User: The target is a Rieske 2Fe-2S domain-containing protein from Actinomycetota.

Target sequence: MLELSFDSLVPGRPLKVNLDGNDVCVARVGDEVFAVGDLCSHADVSLSEGEVEDHFVECWLHGSKFDLRTGEPESFPATTAIPVYKTSRDGDTVTISLPENRK

Starting minibinder: SFYEMFKMLSKSDLRHYAKVFIKATKKLMKREGYDKKLLSRLRNEAKRVLKNIDNMSRDEVVEKLAELFNKRDDEVAKVKYIRAKQAAKKAQ

Predicted complex (target, then binder):
Amino acid sequence: MLELSFDSLVPGRPLKVNLDGNDVCVARVGDEVFAVGDLCSHADVSLSEGEVEDHFVECWLHGSKFDLRTGEPESFPATTAIPVYKTSRDGDTVTISLPENRK
Amino acid sequence: SFYEMFKMLSKSDLRHYAKVFIKATKKLMKREGYDKKLLSRLRNEAKRVLKNIDNMSRDEVVEKLAELFNKRDDEVAKVKYIRAKQAAKKAQ
Repeated sequence: MLELSFDSLVPGRPLKVNLDGNDVCVARVGDEVFAVGDLCSHADVSLSEGEVEDHFVECWLHGSKFDLRTGEPESFPATTAIPVYKTSRDGDTVTISLPENRK
Repeated sequence: SFYEMFKMLSKSDLRHYAKVFIKATKKLMKREGYDKKLLSRLRNEAKRVLKNIDNMSRDEVVEKLAELFNKRDDEVAKVKYIRAKQAAKKAQ
């Protein structure tokens, strides 16, 4: 798991972090924090280098948009969802952890 | 393919992808290893599509944008291959 300061996150400005060897794109939308896989599923480019508007991050190379809440592609050319990471917030402390998929 | 994808789009959507192409190509031109002369030419061609889009048929826009996206993706793949080859040689 990884901890971040909520106030350090700039709305609309995604941040690349590493969680247990996984590159993760962290995005603040208003009072919410989302975490998705940082690699665009259509191309090998970093989503944290792209733009965030509303609940979508747009890959800068081809313009694929991904829903930050679900990881699902919203627009072409991407057709494959990206991973969604668990987020929680306690005051200024944001916690990001791997999705529960094995024990 | 880009051609098949773009054939499904309105001119309004195609205009958006032209804008995405122009912005992304400028960003690539700032990165090491890319052929800046080629990318500048492709970017200028996309700007001309955007400028003339109301006087172009939808099919003409689709064909030209798909060509541009494919040519730029060829350059991206070339740079990726060169970087991978250099990394492999360093590991020897």

All structures and binding outcomes discussed here are computed rather than measured.

What does the binder mutation K80R do in the first trial?

Model: Predicted affinity falls. Lys80, on binder helix 4, forms a salt bridge with target Asp44. Arginine keeps the positive charge, but rests against Asp44 and hydrogen-bonds to its backbone, apparently a poorer arrangement than the charge pair.

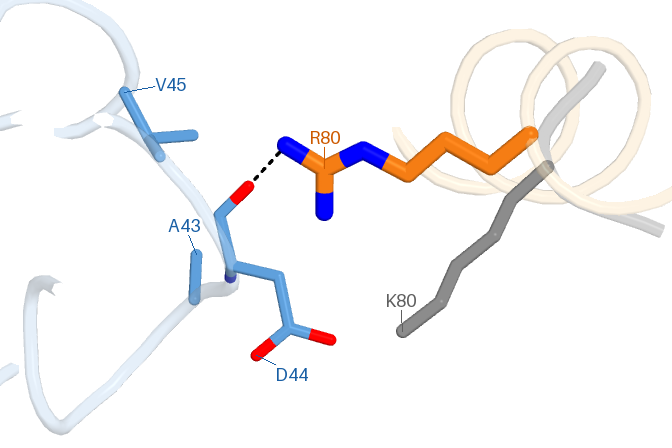
K80R near target Ala43, Asp44 and Val45, with the old side chain gray, the new one orange and target residues blue. The close-ups each come from a single predicted structure, whose polar contacts are dashed; the description keeps to bonds found in a majority of the models.

User: What about D73S?

Model: It is expected to hurt badly. Asp73, also on helix 4, hydrogen-bonds to target His62 and packs against it. Serine is shorter and uncharged, so it may fail to engage the histidine, though the variant cannot be placed reliably on the target.

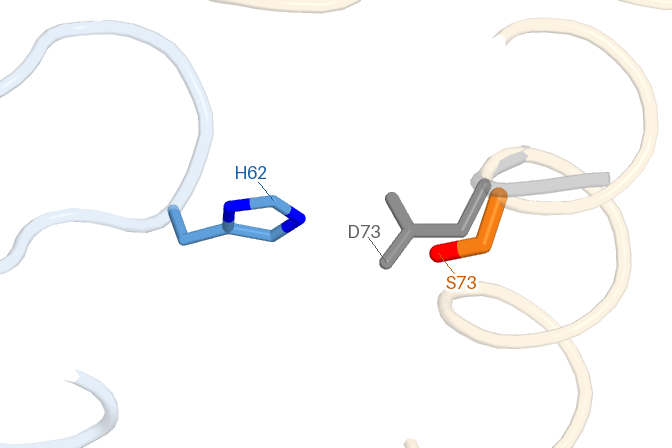
D73S beside target His62, with the variant laid onto the earlier design's pose.

User: And Y17K together with V76L?

Model: Predicted affinity rises, making this the best design so far. On binder helix 2, Tyr17 hydrogen-bonds to the backbone of target Phe76, while Lys17 also reaches the backbone of target His62 and Gly63. A flexible side chain ending in an amine suits such a cluster of carbonyls. On helix 4, Val76 has no stable contact, but Leu76 packs against target Leu61, which binder Leu28 stops touching. Either mutation could be responsible, and both carry forward.

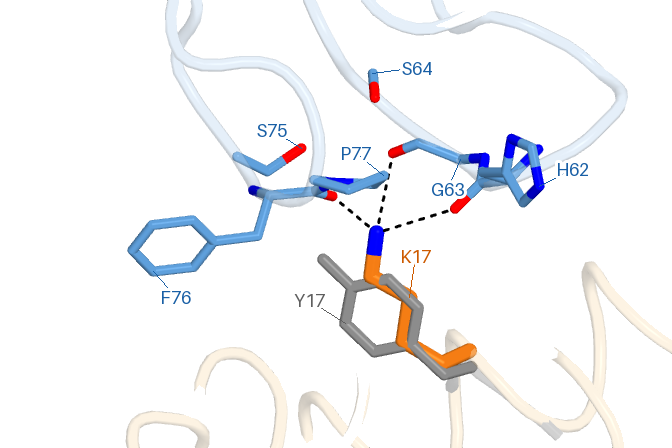
Y17K among target His62, Gly63, Phe76 and their neighbours.

User: From there, what does K17L do?

Model: Predicted affinity drops sharply. Leucine's side chain cannot make lysine's hydrogen bonds to the target backbone and only grazes target His62. Binder Leu9 also loses its packing against target Phe76. The site seems to need a hydrogen-bond donor.

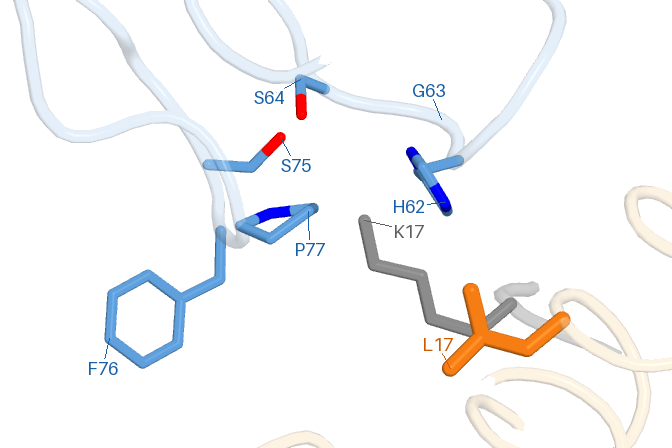
K17L with target His62, Gly63 and Phe76.

User: How do R72N and K80H fare together?

Model: The pair is expected to hurt. On helix 4, Arg72 hydrogen-bonds to the backbone of target Leu61, a residue the shorter asparagine hardly reaches. His80 gives up the salt bridge to target Asp44 and finds no lasting replacement. Either loss could matter.

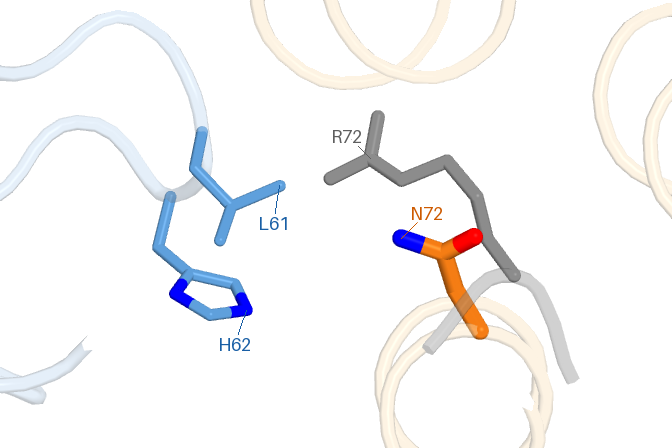
R72N beside target Leu61 and His62.

User: What if those positions take R72F and K80Y?

Model: Predicted affinity decreases. Phe72 trades the backbone hydrogen bond for packing against target Leu61 and His62, while Tyr80 loses the salt bridge and just brushes target Ala43 and Asp44. The aromatic packing apparently does not repay the lost polar contacts.

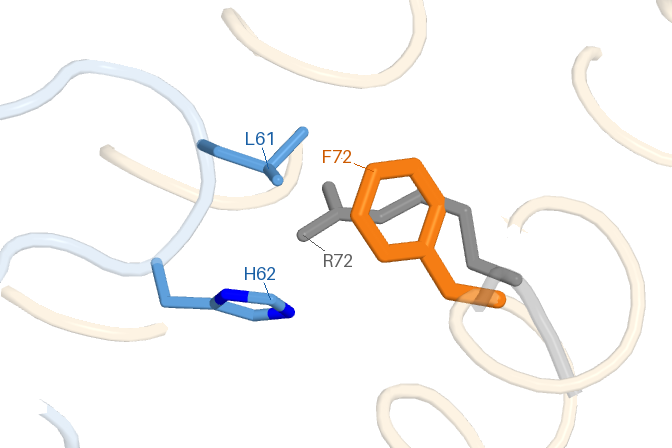
R72F with target Leu61 and His62.

User: What happens with D73I?

Model: There is a large fall in predicted affinity. Aspartate's hydrogen bond and packing with target His62 both disappear, and isoleucine makes no consistent contact. Along with the serine result, this suggests that the carboxylate matters here.

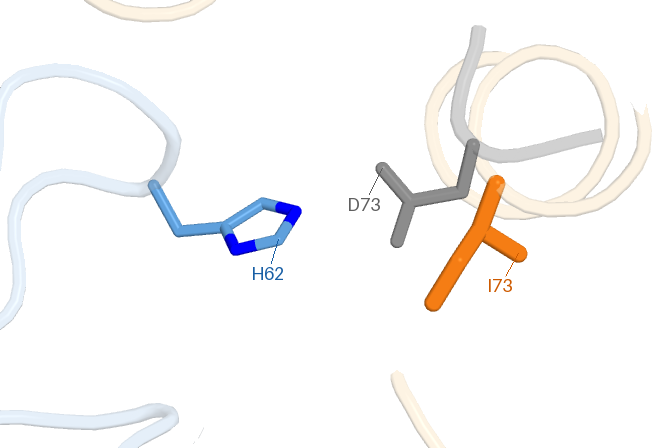
D73I next to target His62.

User: And F2N with K17N?

Model: Together they are expected to hurt greatly. In the best design so far, Phe2, in the binder's opening loop, lies against target His62 and Pro77, and Lys17 bonds to the target backbone. Asparagine may be too short for lysine's role, but the variant's placement is too uncertain to show what changes.

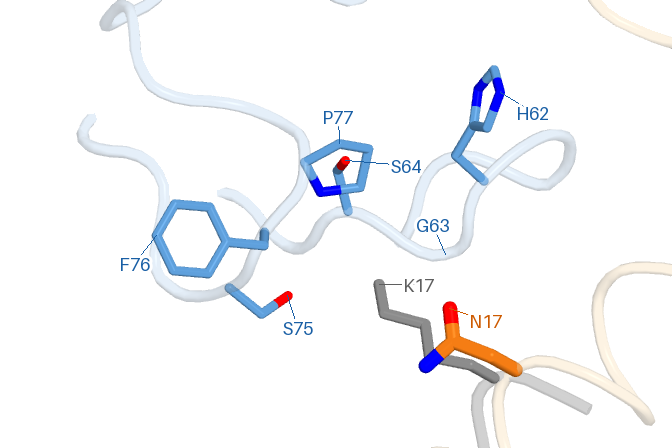
K17N near target His62, Gly63 and Phe76.

User: What does K80Y do alone?

Model: Predicted affinity falls. The salt bridge to target Asp44 becomes a glancing contact, and binder Asp73 stops packing against target His62. Tyrosine is therefore unfavorable even without R72F, and the trials at this position all fit a preference for lysine's salt bridge.

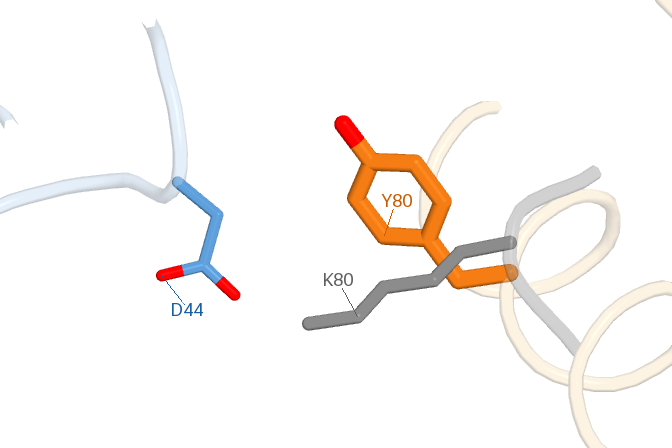
K80Y beside target Asp44.

User: How about V20A plus K27E?

Model: Predicted affinity decreases steeply. Both sit on helix 2, where Val20 covers target His62 and Gly63, and Lys27 lies against target Trp60 and hydrogen-bonds to the backbone of target Glu49. No dependable binding mode emerges for the variant. Alanine might leave a gap, and glutamate might be repelled by the acidic patch.

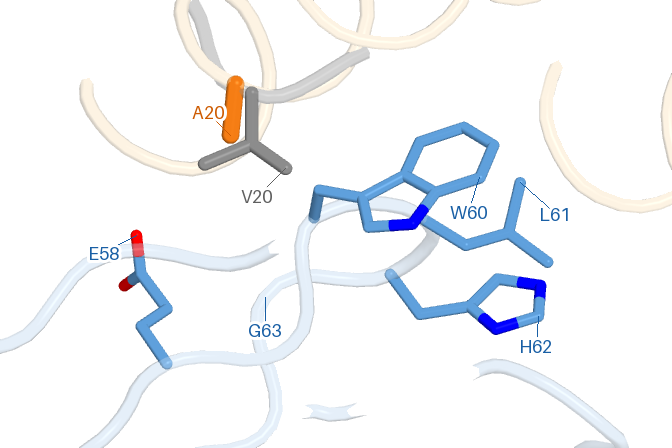
V20A near target Trp60, His62 and Gly63, with the variant overlaid on the earlier design's pose.

User: What comes of R72Y with D73E?

Model: This combination is expected to hurt. Tyr72 retains a hydrogen bond to the backbone of target Leu61 and adds packing against target Leu61 and His62. Glu73 still hydrogen-bonds to that histidine but no longer packs against it. With so much preserved, the contacts do not clearly explain the decline.

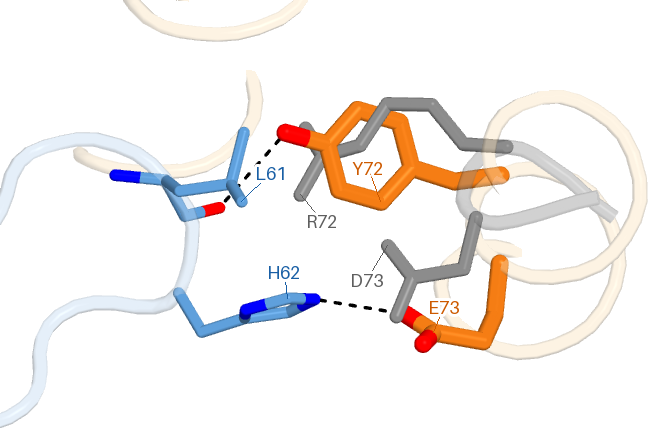
R72Y and D73E with target Leu61 and His62.

User: And F69T with D73P?

Model: Predicted affinity falls a long way. Phe69 and Asp73 both meet target His62 from helix 4, and the variant has no trustworthy modelled position. Losing the ring and the carboxylate could each contribute, and proline may also distort the helix.

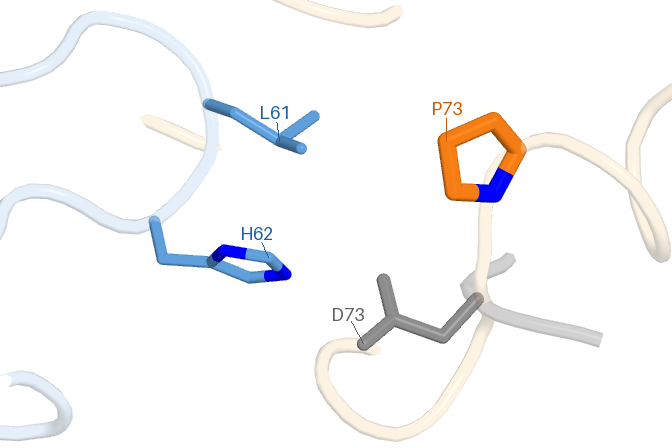
D73P near target Leu61 and His62, with the variant placed on the earlier design's pose.

User: What does K17Q do?

Model: It is expected to hurt severely. Lysine's backbone hydrogen bonds give way to a faint contact with target His62. Elsewhere, binder Leu9 and Asp73 stop packing against target Phe76 and His62, respectively, and binder His16 loses its hydrogen bond to target Glu58. Glutamine can donate hydrogen bonds too, so lysine's reach or charge probably matters.

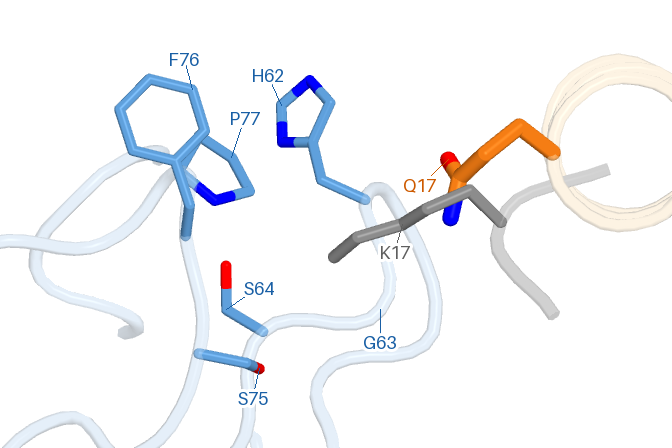
K17Q among target His62, Gly63 and Phe76.

User: How does M5Q with F69H turn out?

Model: Predicted affinity decreases. On helix 1, Gln5 keeps methionine's packing against target Phe76 and Pro77 and adds a hydrogen bond to that proline's backbone. However, His69 only skims target His62, where Phe69 packs, and binder Asp73 loses its packing there too. The looser fit around the histidine may be the cost.

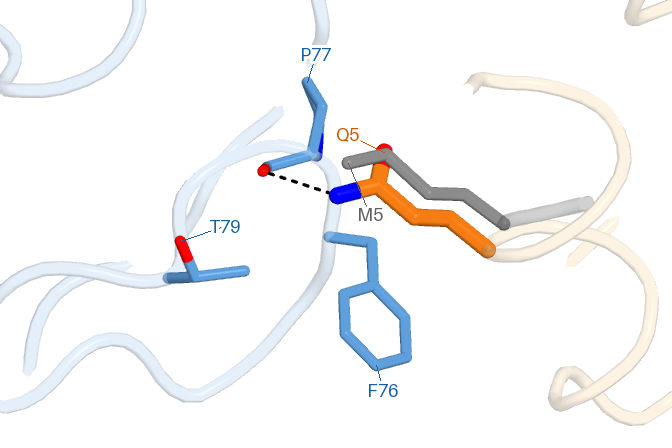
M5Q with target Phe76, Pro77 and Thr79.

User: And M5Q with R31M?

Model: Predicted affinity increases, and both mutations join the best design so far. Gln5 again adds the backbone hydrogen bond to target Pro77. In the loop after helix 2, Met31 keeps arginine's packing against target Trp60 but lacks its salt bridge to target Glu49. Binder Lys27 also loses its bond to that glutamate's backbone, and binder Leu9 its packing against target Phe76. The contrast with the previous trial casts suspicion on F69H, but does not show which mutation helps here.

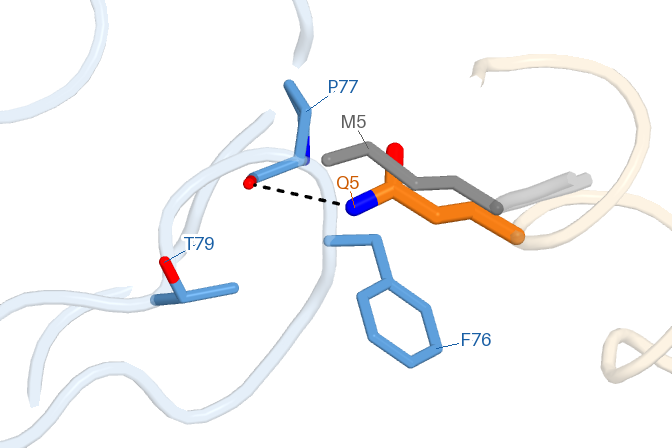
M5Q beside target Phe76, Pro77 and Thr79.

User: On that design, what does F2D do?

Model: It is expected to help, and it carries forward. Phe2's packing against target His62 and Pro77 is replaced by a hydrogen bond from Asp2 to target His42. Binder Tyr3 takes over that packing and also hydrogen-bonds to target His62. These gains seem to outweigh the loss of binder Gln5's contacts with target Pro77 and binder Asp73's packing against target His62. A mutation may thus act partly through its neighbour.

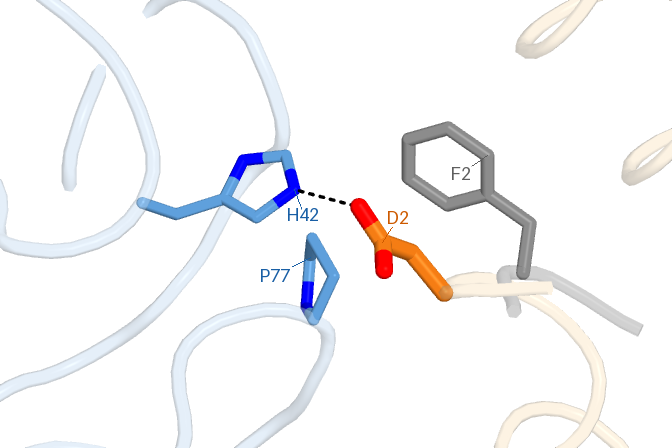
F2D near target His42 and Pro77, with the old binder laid onto the new pose.

User: What about L9M?

Model: Predicted affinity falls. In the best design so far, Leu9, in the loop after helix 1, again rests against target Phe76, whereas methionine scarcely meets it. Both are hydrophobic, so leucine's branched shape may simply fit better.

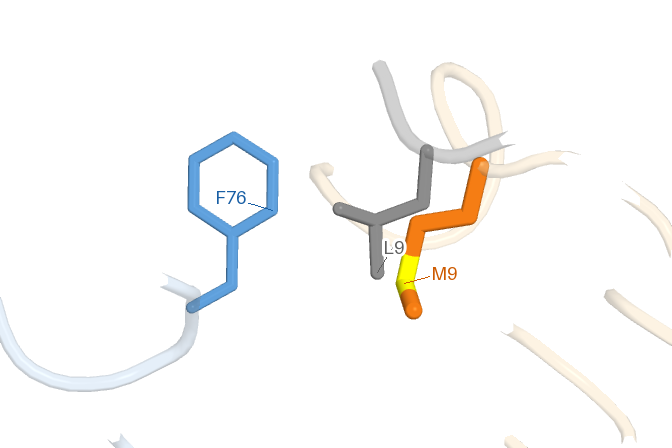
L9M beside target Phe76.

User: What is the effect of D2G with F6L?

Model: They bring a large decrease in predicted affinity. Gly2 loses the hydrogen bond to target His42, while Leu6, on helix 1, packs against target Phe76 as Phe6 does. Binder Lys17 gains packing against that ring, but binder Met8 loses it, and binder Tyr3 comes off target Pro77. The binder's N-terminal segment may loosen, through either mutation or both.

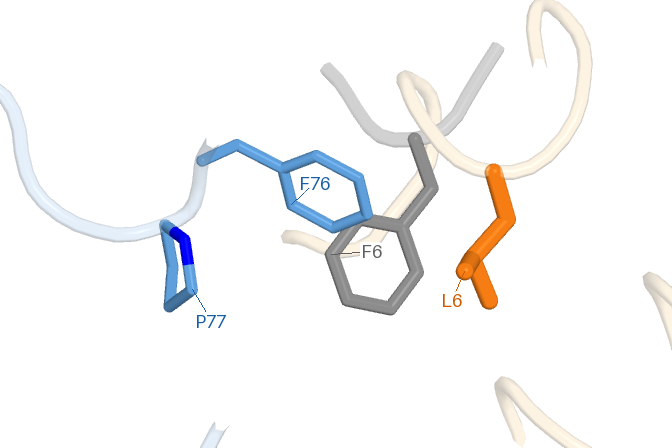
F6L with target Phe76 and Pro77.

User: And Y3I with A24F?

Model: This pair is expected to hurt a great deal. Tyr3, on helix 1, engages target His62 and Pro77, and Ala24, on helix 2, sits against target Trp60 and Leu61. Isoleucine lacks tyrosine's hydroxyl and phenylalanine may be too bulky, but without a credible model of the complex these remain inferences.

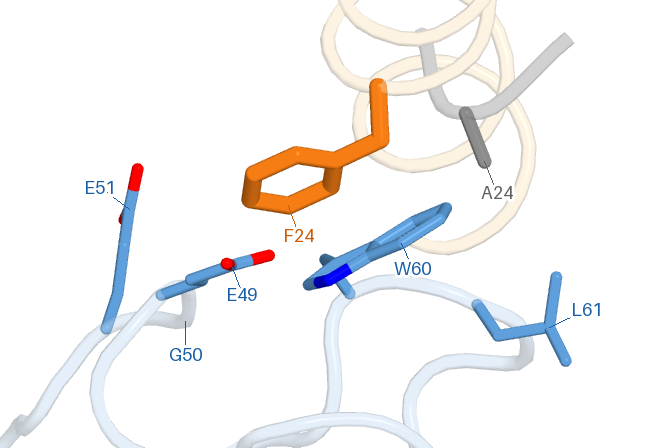
A24F near target Glu49, Glu51, Trp60 and Leu61.

User: Which design is best overall, and what does this target want from a binder?

Model: The best carries F2D, M5Q, Y17K, R31M and V76L. Its predicted affinity is far above that of the start, and its interface is modelled with confidence.

Final sequence: SDYEQFKMLSKSDLRHKAKVFIKATKKLMKMEGYDKKLLSRLRNEAKRVLKNIDNMSRDEVVEKLAELFNKRDDELAKVKYIRAKQAAKKAQ

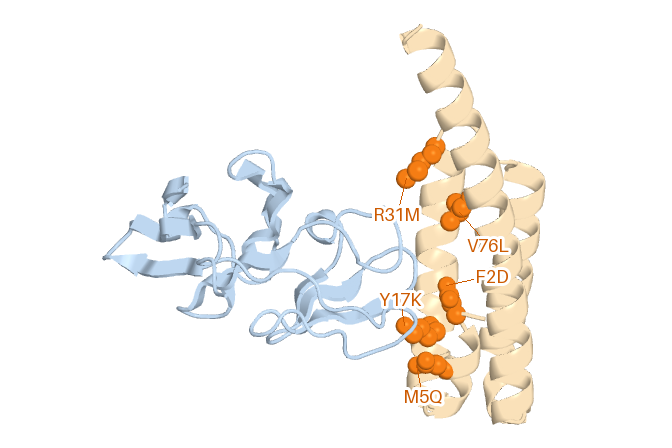
The whole final complex, with the target pale blue, the binder pale orange and side chains that differ from the start as orange spheres.

The predictions favor well-placed polar contacts around the target's His62 loop. The clearest are binder Lys17, bonding to the backbone of target His62, Gly63 and Phe76, and binder Asp73, bonding to target His62. Single mutations also support binder Asp2 at target His42, binder Lys80 at target Asp44, and binder Leu9 against target Phe76.

Other preferences are less certain because they come from paired mutations. They include aromatic binder Tyr3 and Phe69 against target His62, binder Arg72 and Leu76 at target Leu61, and compact Val20 and Ala24 on helix 2. Binder Gln5 and Phe6 line target Phe76, and binder Lys27 and Met31 line target Trp60, with that lysine now forming a salt bridge to target Glu49.

The predictions disfavor shorter, neutral side chains at binder position 17, loss of the carboxylate at 73, and replacement of Lys80, even by arginine. More tentatively, they argue against bulk at binder position 24, negative charge at 27 and proline within helix 4.